Mutating a Minibinder Against a Sulfurimonas Porin

Our target was a porin from Sulfurimonas, or possibly one domain of it. The site we will look at lay toward the C-terminal end of the chain and consisted mostly of beta strands.

Here is the target sequence: MWEFQSWYYNMTGMMDAYYVDFGVQYPFNDDFTLHLMAQYLNEQELSNSGYEASIYGGLCEFVFGDLGINFAYNHSDKKTDKESFSGAGGGTLFTNMDMMIMDNITKDREVDAIVSGLVYNHGSISLLYAYGDFSGKADSLGEKAHIVEQNFNVDYNINDEFLVAFIYVMSEDKQSVLKTEYDYDRTQLMINYNF

And here is the starting design, a 93-residue minibinder: MKEERKEEMRELLDFLEERIDEIREEHPELGNDLRFYGKISFSDDNGNHQIKITLEARYRKNSPNDPELRRVYMEMMGLFEDVFERMLDIMSR

Modelled complex:
């Protein structure tokens, strides 16, 4: 089984964006499925907006019963004095984390991002753990970027009306380029009631 | 009855917001070491109503072992539990 998506966006005064992804899903048996995906995002600057990017990536996911294991990679080419605008939300990059997205460090940098994840779904409970490493080479001022993030999420569906979710985010800005954005770790407790 | 429940829910959400502000005012010494964010949202999707109550805490690095900070966090969690119980009571009637 395979899937394909393609998007084009014109944001007047900012950019033209083109996005594609392609995926193959292969169920080896009732309990084991392999999912492979690739993506490419191109953002072309308009009106000296400062937005220009060429980003590609891959995702590999192994699903075994209630357990999922995934690995994602994205690469952004260096565009001198330019940065990404995340495809205007038209296509989520495979390495997006709860706080960190590679766009945060793409300005004037070549960036590599790797995310590894574990998902466990059993009954009313969903558990997720993810670890991300975002590395940007030196910009024109010689400043490198390196962010590491971990996400831990628990969702508990009490019943058809109530969902309780817990999110814990640990992050480290090893080169202090995002400063106040990453001075804080984060917890979130959410109650969602449908009626 | 639905309109009466809506009013009770609004009053509950106002209570939550007021209590969050009070807790922050009672602990000015924490400053930037602990930040609380509360969000309450209401939506309607073709007659399906949703209330989402979110309490978020952001901790400055190297602050989690402060006993006072932990005490304040536990106070906020107690408030969230109280609001949850009241919300269940309103919706069960």
């Amino acid at each position: 089984m395979w899937e394909f998506q393609s998007w084009y966006y014109n944001m007047t005064g900012m950019m033209d964006a083109y996005y594609v992804d392609f995926g193959v899903q292969y169920p080896f048996n009732d309990d084991f499925t392999l999912h492979l995906m690739a993506q490419y995002l191109n953002e072309q600057e308009l009106s000296n907006s400062g937005y220009e990017a060429s980003i590609y990536g891959g995702l590999c996911e192994f699903v075994f019963g209630d357990l999922g294991i995934n690995f994602a990679y994205n690469h952004s080419d260096k565009k001198t004095d330019k940065e990404s605008f995340s495809g205007a939300g038209g296509g989520t990059l495979f390495t997006n984390m709860d706080m960190m997205i590679m766009d945060n460090i793409t300005k004037d940098r070549e960036v590599d991002a790797i995310v590894s994840g574990l998902v466990y779904n059993h009954g009313s409970i969903s558990l997720l753990y993810a670890y991300g490493d975002f590395s940007g080479k030196a910009d024109s001022l010689g400043e490198k970027a390196h962010i590491v993030e971990q996400n831990f999420n628990v969702d508990y569906n009490i019943n058809d009306e109530f969902l309780v979710a817990f999110i814990y985010v640990m992050s480290e800005d090893k080169q202090s380029v995002l400063k106040t954005e990453y001075d804080y770790d984060r917890t979130q407790l959410m109650i969602n009631y449908n009626f | 009855m639905k309109e009466e429940r809506k009013e009770e829910m609004r009053e509950l959400l106002d209570f939550l917001e007021e209590r969050i502000d009070e807790i922050r005012e009672e602990h000015p010494e924490l400053g930037n070491d602990l930040r609380f964010y509360g969000k309450i949202s209401f939506s309607d999707d073709n007659g399906n109503h949703q209330i989402k109550i979110t309490l978020e805490a952001r901790y400055r690095k190297n602050s989690p072992n402060d006993p006072e900070l932990r005490r304040v966090y536990m106070e906020m969690m107690g408030l969230f539990e109280d609001v949850f119980e009241r919300m269940l009571d309103i919706m069960s009637r």

Every structure was computed, and every effect came from comparing predicted interfaces, so nothing was measured. Each candidate was made from the best design so far, which I will call the reference, and judged against it. The first reference was the starting design, which could not be placed on the target with confidence.

We begin with H49Q and K61Q, which together made the binder's predicted binding worse. Glutamine replaced both a histidine in its second strand and a positively charged lysine in a loop. Neither design had a reliable position on the target, so contacts could not explain the loss or assign it to either mutation.

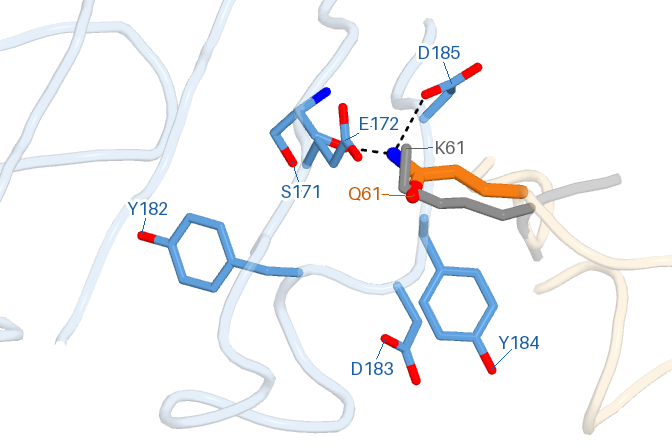
K61Q, with the old side chain in gray, the new one in orange, and target residues including Ser171, Asp183 and Asp185 in blue. Dashes in these pictures mark polar contacts in a single prediction; the text follows the consensus of the predictions, so the two can differ.

For the F80K candidate, the computed strength of binding shrank. An aromatic ring in the binder's second helix gave way to a flexible, charged side chain. Lysine is costly to bury, which may have mattered, but there was no trustworthy complex in which to check.

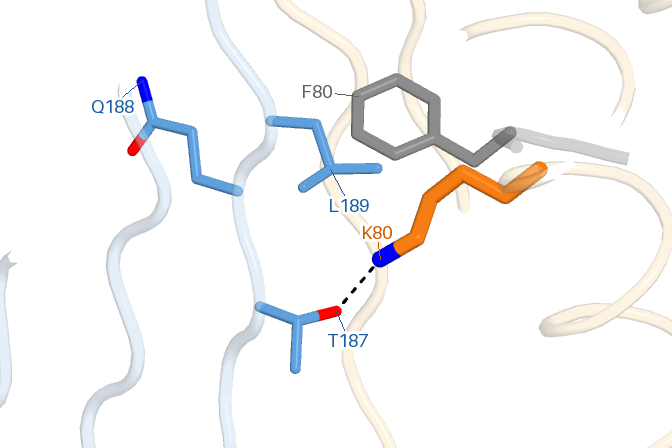
F80K, with the old binder laid onto the new pose, beside target Thr187, Gln188 and Leu189.

Modelled engagement of the target by the K61L candidate waned. This time the binder's loop lysine changed alone, to a hydrophobic residue. Both candidates lacking it had now fared worse, suggesting that its charge or reach was useful, although the binder's placement remained uncertain.

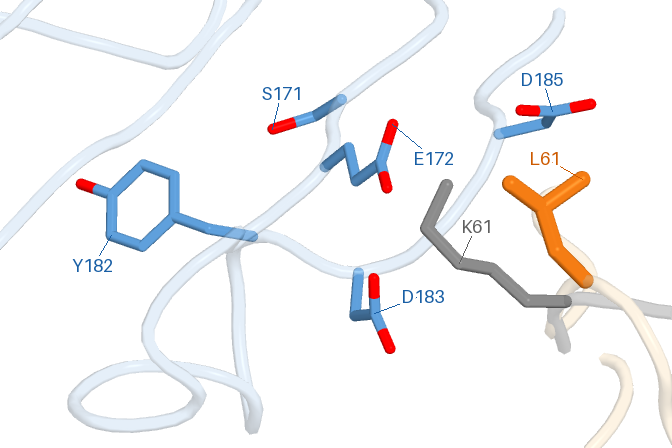
K61L, shown with target Ser171, Glu172, Tyr182, Asp183 and Asp185.

With E56G and Y73D present, the binder's hold on the target was expected to loosen. Glycine removed a side chain from its second strand, while aspartate replaced an aromatic ring in its second helix. Glycine tends to destabilize strands and aspartate helices, so either could have been responsible, and no dependable contacts were available to decide.

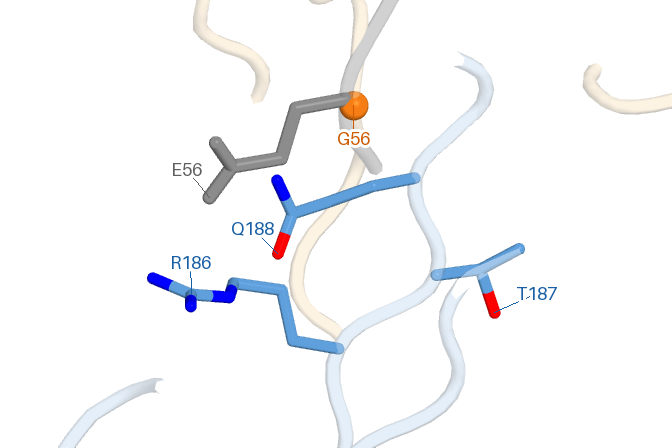
E56G, shown with target Arg186, Thr187 and Gln188.

Against the target, N32H made for an essentially unchanged binder in the prediction. One polar side chain replaced another in a binder loop, and the complex was as poorly defined as before. Asn32 stayed.

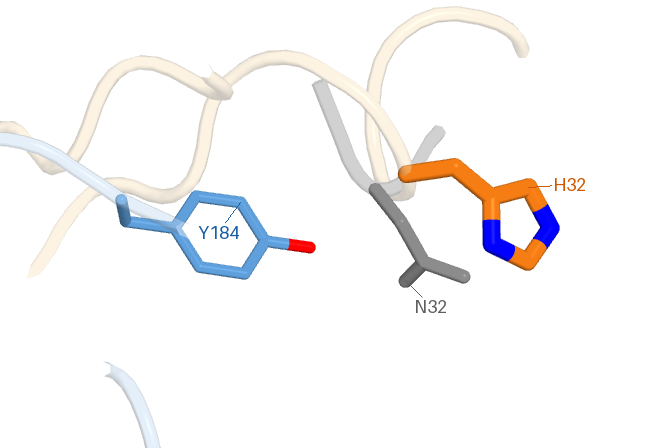
N32H, shown with target Tyr184.

Next came R35T, and this candidate was predicted to bind about as strongly as the reference. Threonine generally suits strands, but exchanging the long, charged arginine for it in the binder's first strand produced no convincing placement. The starting design remained the reference.

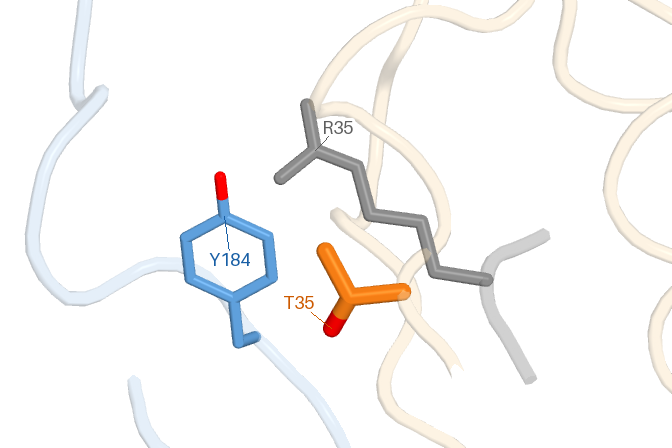
R35T, shown with target Tyr184.

The E56D mutation made the binder's predicted binding far better. Where the glutamate design had no clear position, Asp56 in the binder's second strand now lay against target Arg186, formed a salt bridge with it, and hydrogen-bonded to target Gln188. Notice that the charge was the same, and the side chain was just one methylene shorter. A plausible reading is that the shorter, less flexible aspartate held its carboxylate where both partners could reach it. This candidate became the reference.

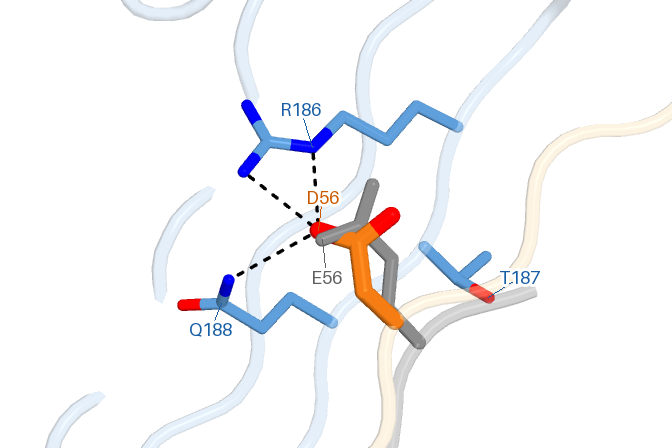
E56D, shown with target Arg186, Thr187 and Gln188.

For the F84L candidate, the modelled strength of binding persisted. Phe84, in the binder's second helix, had rested on the target's hydrophobic Ile158, Val164 and Ile191. The smaller leucine kept Val164 and Ile191, while binder Leu88 picked up Ile158. The patch stayed covered, which may explain the even result, and the mutation was not carried forward.

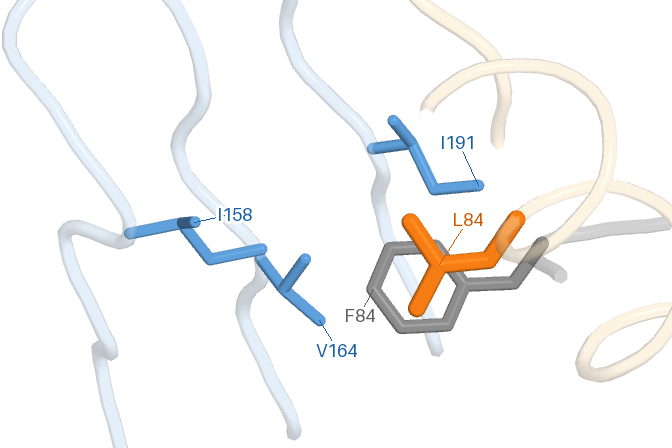
F84L, shown with target Ile158, Val164 and Ile191.

Predicted engagement by the D56S candidate waned sharply. The binder's Asp56 had paired with target Arg186 and Gln188, but with serine there the whole binder could no longer be positioned reliably. Serine is short and polar but uncharged, and glutamate is charged but longer. Since neither matched aspartate, I infer that this position needed both the charge and the particular reach. Asp56 stayed.

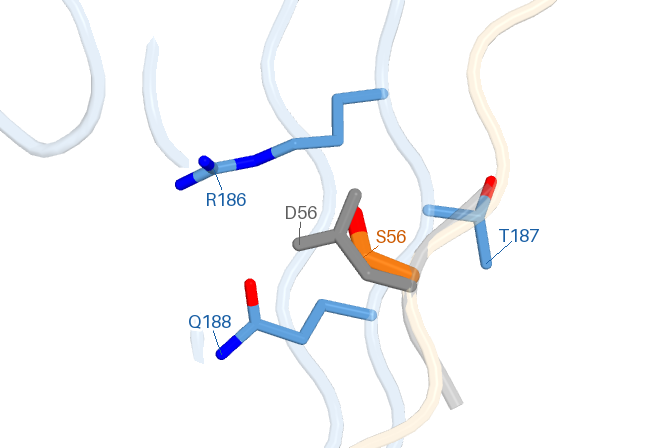
D56S, shown with target Arg186, Thr187 and Gln188.

Provided M91A was present, the binder's hold was expected to tighten. Methionine in its second helix had touched target Phe162 and Tyr193, and the much smaller alanine still touched both. The gains appeared in the binder's first helix, where Lys6 now met target Phe195 and Met9 met target Tyr193. Removing bulk may have let the helices settle more closely around these aromatic rings. This became the reference, carrying E56D and M91A.

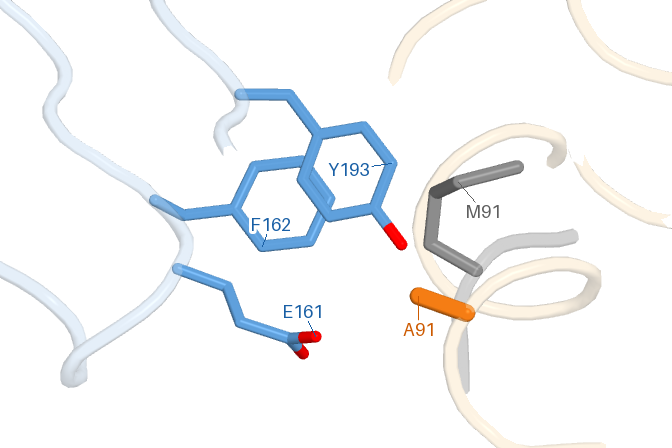
M91A, shown with target Glu161, Phe162 and Tyr193.

R58L made for a binder of about the same computed affinity. Arg58, in the binder's second strand, had leaned on target Tyr184 and Arg186, bringing like charges close together. Leucine kept that packing without the charge, while binder Thr54 gained contact with target Met190 and binder Asp56 packed against target Gln188. You might have expected a benefit, and the contacts do not explain its absence. The reference stood.

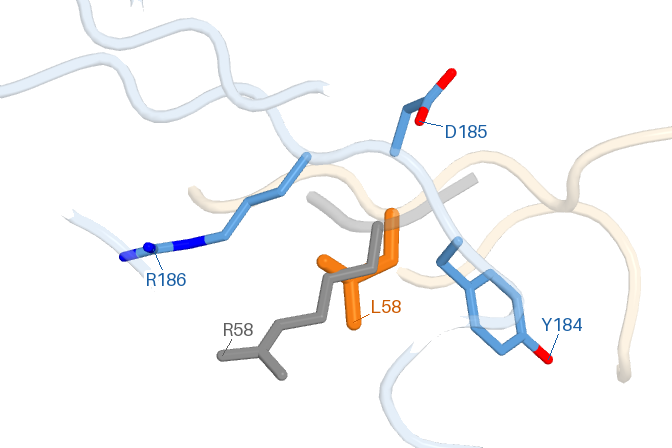
R58L, shown with target Tyr184, Asp185 and Arg186.

K6R and A57L were evaluated together, and the candidate was predicted to bind about as strongly as the reference. In the binder's first helix, arginine lay against target Phe195 just as lysine had. In its second strand, residue 57 kept its backbone hydrogen bond to target Thr187, a bond that does not directly involve the side chain. Neither mutation was kept.

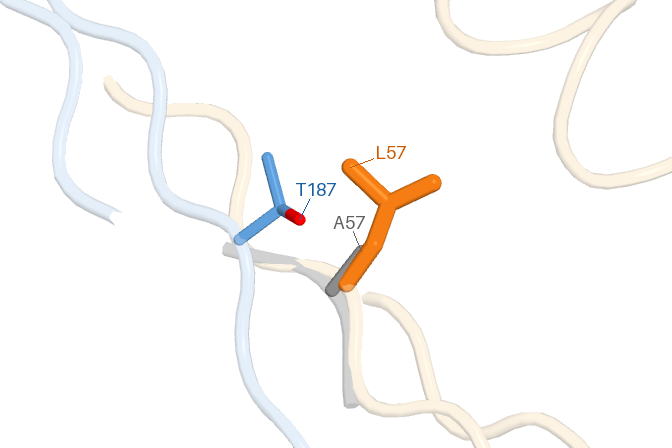
A57L, shown with target Thr187.

D33N with R58F left the binder's modelled binding much as it was. Its loop residue Asp33 had only grazed target Tyr184, and asparagine made no consistent contact. Binder Phe58 kept the packing against target Tyr184 and Arg186, with the same neighbouring gains seen for leucine. Position 58 thus seemed to tolerate charged, aliphatic and aromatic side chains, and the reference did not change.

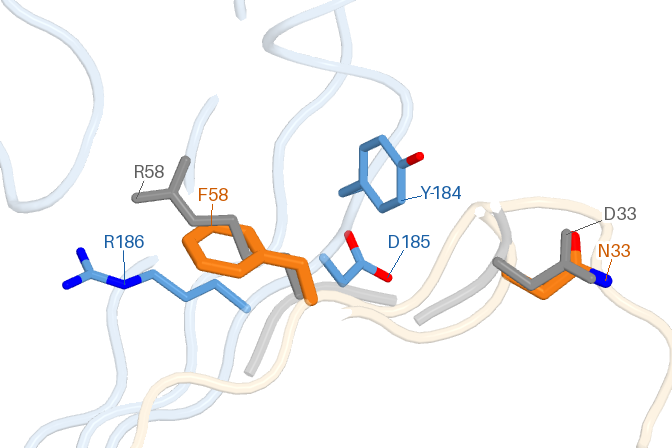
R58F and D33N, shown with target Tyr184, Asp185 and Arg186.

For the T54I candidate, predicted binding strength held roughly level. Threonine in the binder's second strand had touched target Gln188, and the larger, nonpolar isoleucine reached target Met190 as well. Methionine is a reasonable partner for isoleucine, but the added contact brought no clear advantage, and the mutation was set aside.

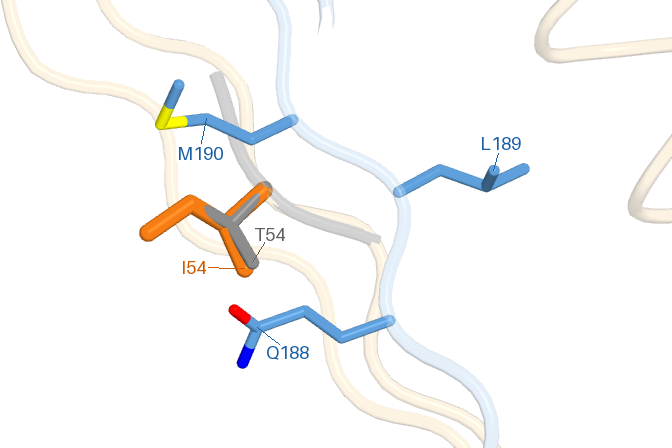
T54I, shown with target Gln188, Leu189 and Met190.

With T54V and M77F, computed engagement of the target intensified. Binder Val54 touched target Gln188, as threonine had. In the second helix, Met77 had contacted target Leu189, whereas Phe77 spread across Phe166, Thr187 and Leu189. Elsewhere, binder Met1 gained target Tyr193 and Phe195, and binder Ile53 gained target Ile191. In exchange, binder Lys6 left target Phe195, and binder Arg35 lost a hydrogen bond to target Tyr184.

A broad ring filling out a largely hydrophobic surface is an attractive explanation, but neither mutation was tried alone, so the credit belongs to the pair. Both went into the new reference.

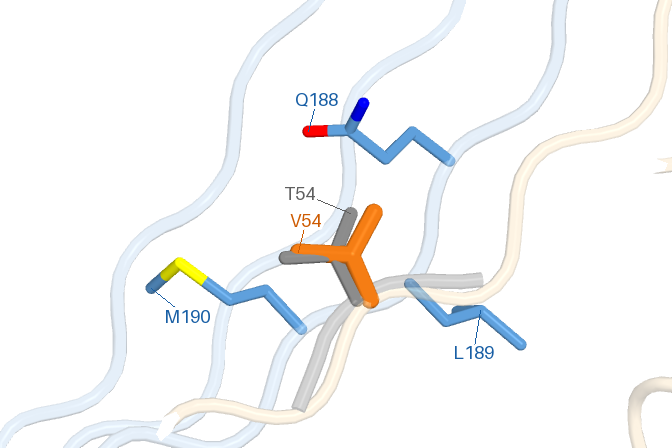
T54V, shown with target Gln188, Leu189 and Met190.

With H49Y and A57V in place, the binder's grip was expected to hold about steady. Both second-strand positions kept their backbone hydrogen bonds, 49 to target Phe195 and 57 to target Thr187, and tyrosine rested on Phe195 as histidine had. Binder Arg5 gained contacts with target Tyr193 and Phe195, while binder Met1 lost target Tyr193 and binder Phe77 lost target Thr187. These shifts may have cancelled out, and the reference was retained.

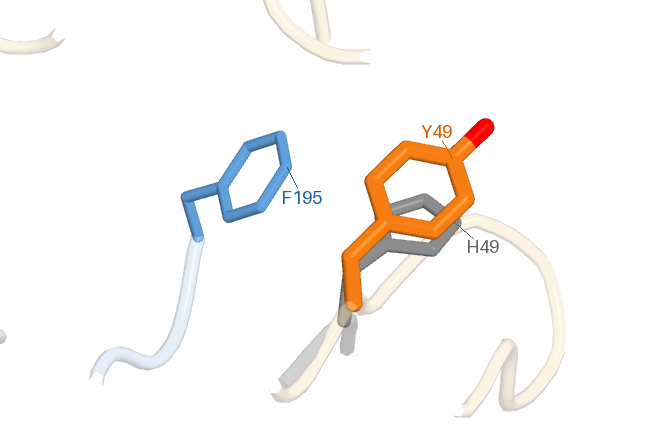
H49Y, shown with target Phe195.

Against the target, F77I and F84E made for a far worse binder in the prediction. Where binder Phe77 had spanned target Phe166, Thr187 and Leu189, isoleucine only brushed Leu189. Binder Phe84 had covered target Ile158, Phe162, Val164 and Ile191, whereas glutamate kept just Val164 and Ile191, setting a charge against nonpolar side chains. Binder Met76 also lost target Thr187 and Leu189, and binder Tyr59 lost its packing on target Asp185, although binder Lys61 gained packing on target Asp183. Lost hydrophobic cover and a partly buried charge were both plausible causes, but they could not be separated. Neither mutation was kept.

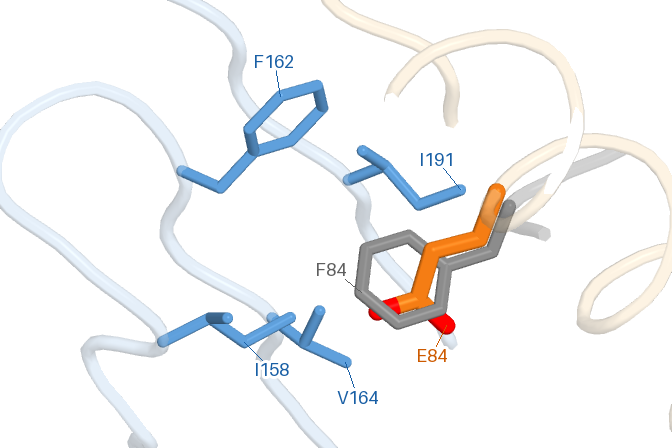
F84E, shown with target Ile158, Phe162, Val164 and Ile191.

The best design overall therefore carried T54V, E56D, M77F and M91A. It had a confidently modelled interface and was predicted to bind far better than the start.

Here is its sequence: MKEERKEEMRELLDFLEERIDEIREEHPELGNDLRFYGKISFSDDNGNHQIKIVLDARYRKNSPNDPELRRVYMEMFGLFEDVFERMLDIASR

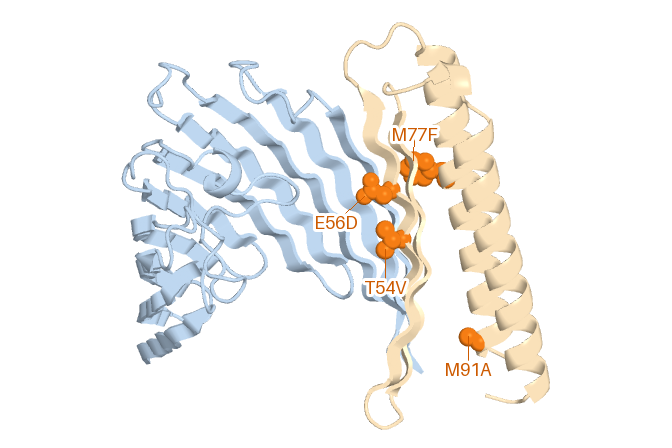
The whole final complex, with the target in pale blue, the binder in pale orange, and the side chains that differ from the start as orange spheres.

So what did this target want from a binder? The predictions favored, first, a strand that extended its sheet. Binder residues 49, 51, 53, 55, 57 and 59, followed by loop residue 61, made backbone hydrogen bonds along the target from Phe195 back to Asp183. The larger side chains tried at 49 and 57 preserved that pairing without evident benefit, and position 58 was similarly tolerant.

Second, they favored well-placed charges, above all aspartate at binder position 56, facing target Arg186 and Gln188. Lysine at 61 was also worth keeping. In the final model it formed a salt bridge with target Asp185 and a hydrogen bond to the backbone of target Ser171, which may in hindsight explain the early losses there.

Third, they favored a hydrophobic helix face over target Ile158, Phe162, Val164, Phe166, Leu189 and Ile191. On the binder, that meant phenylalanine at 77, supported only in combination with valine at 54, phenylalanine at 80, and phenylalanine or leucine at 84, with a small alanine at 91 beside target Phe162 and Tyr193. The things to avoid, on these predictions, were lengthening or neutralizing Asp56, giving up Lys61, and putting charge into that hydrophobic face.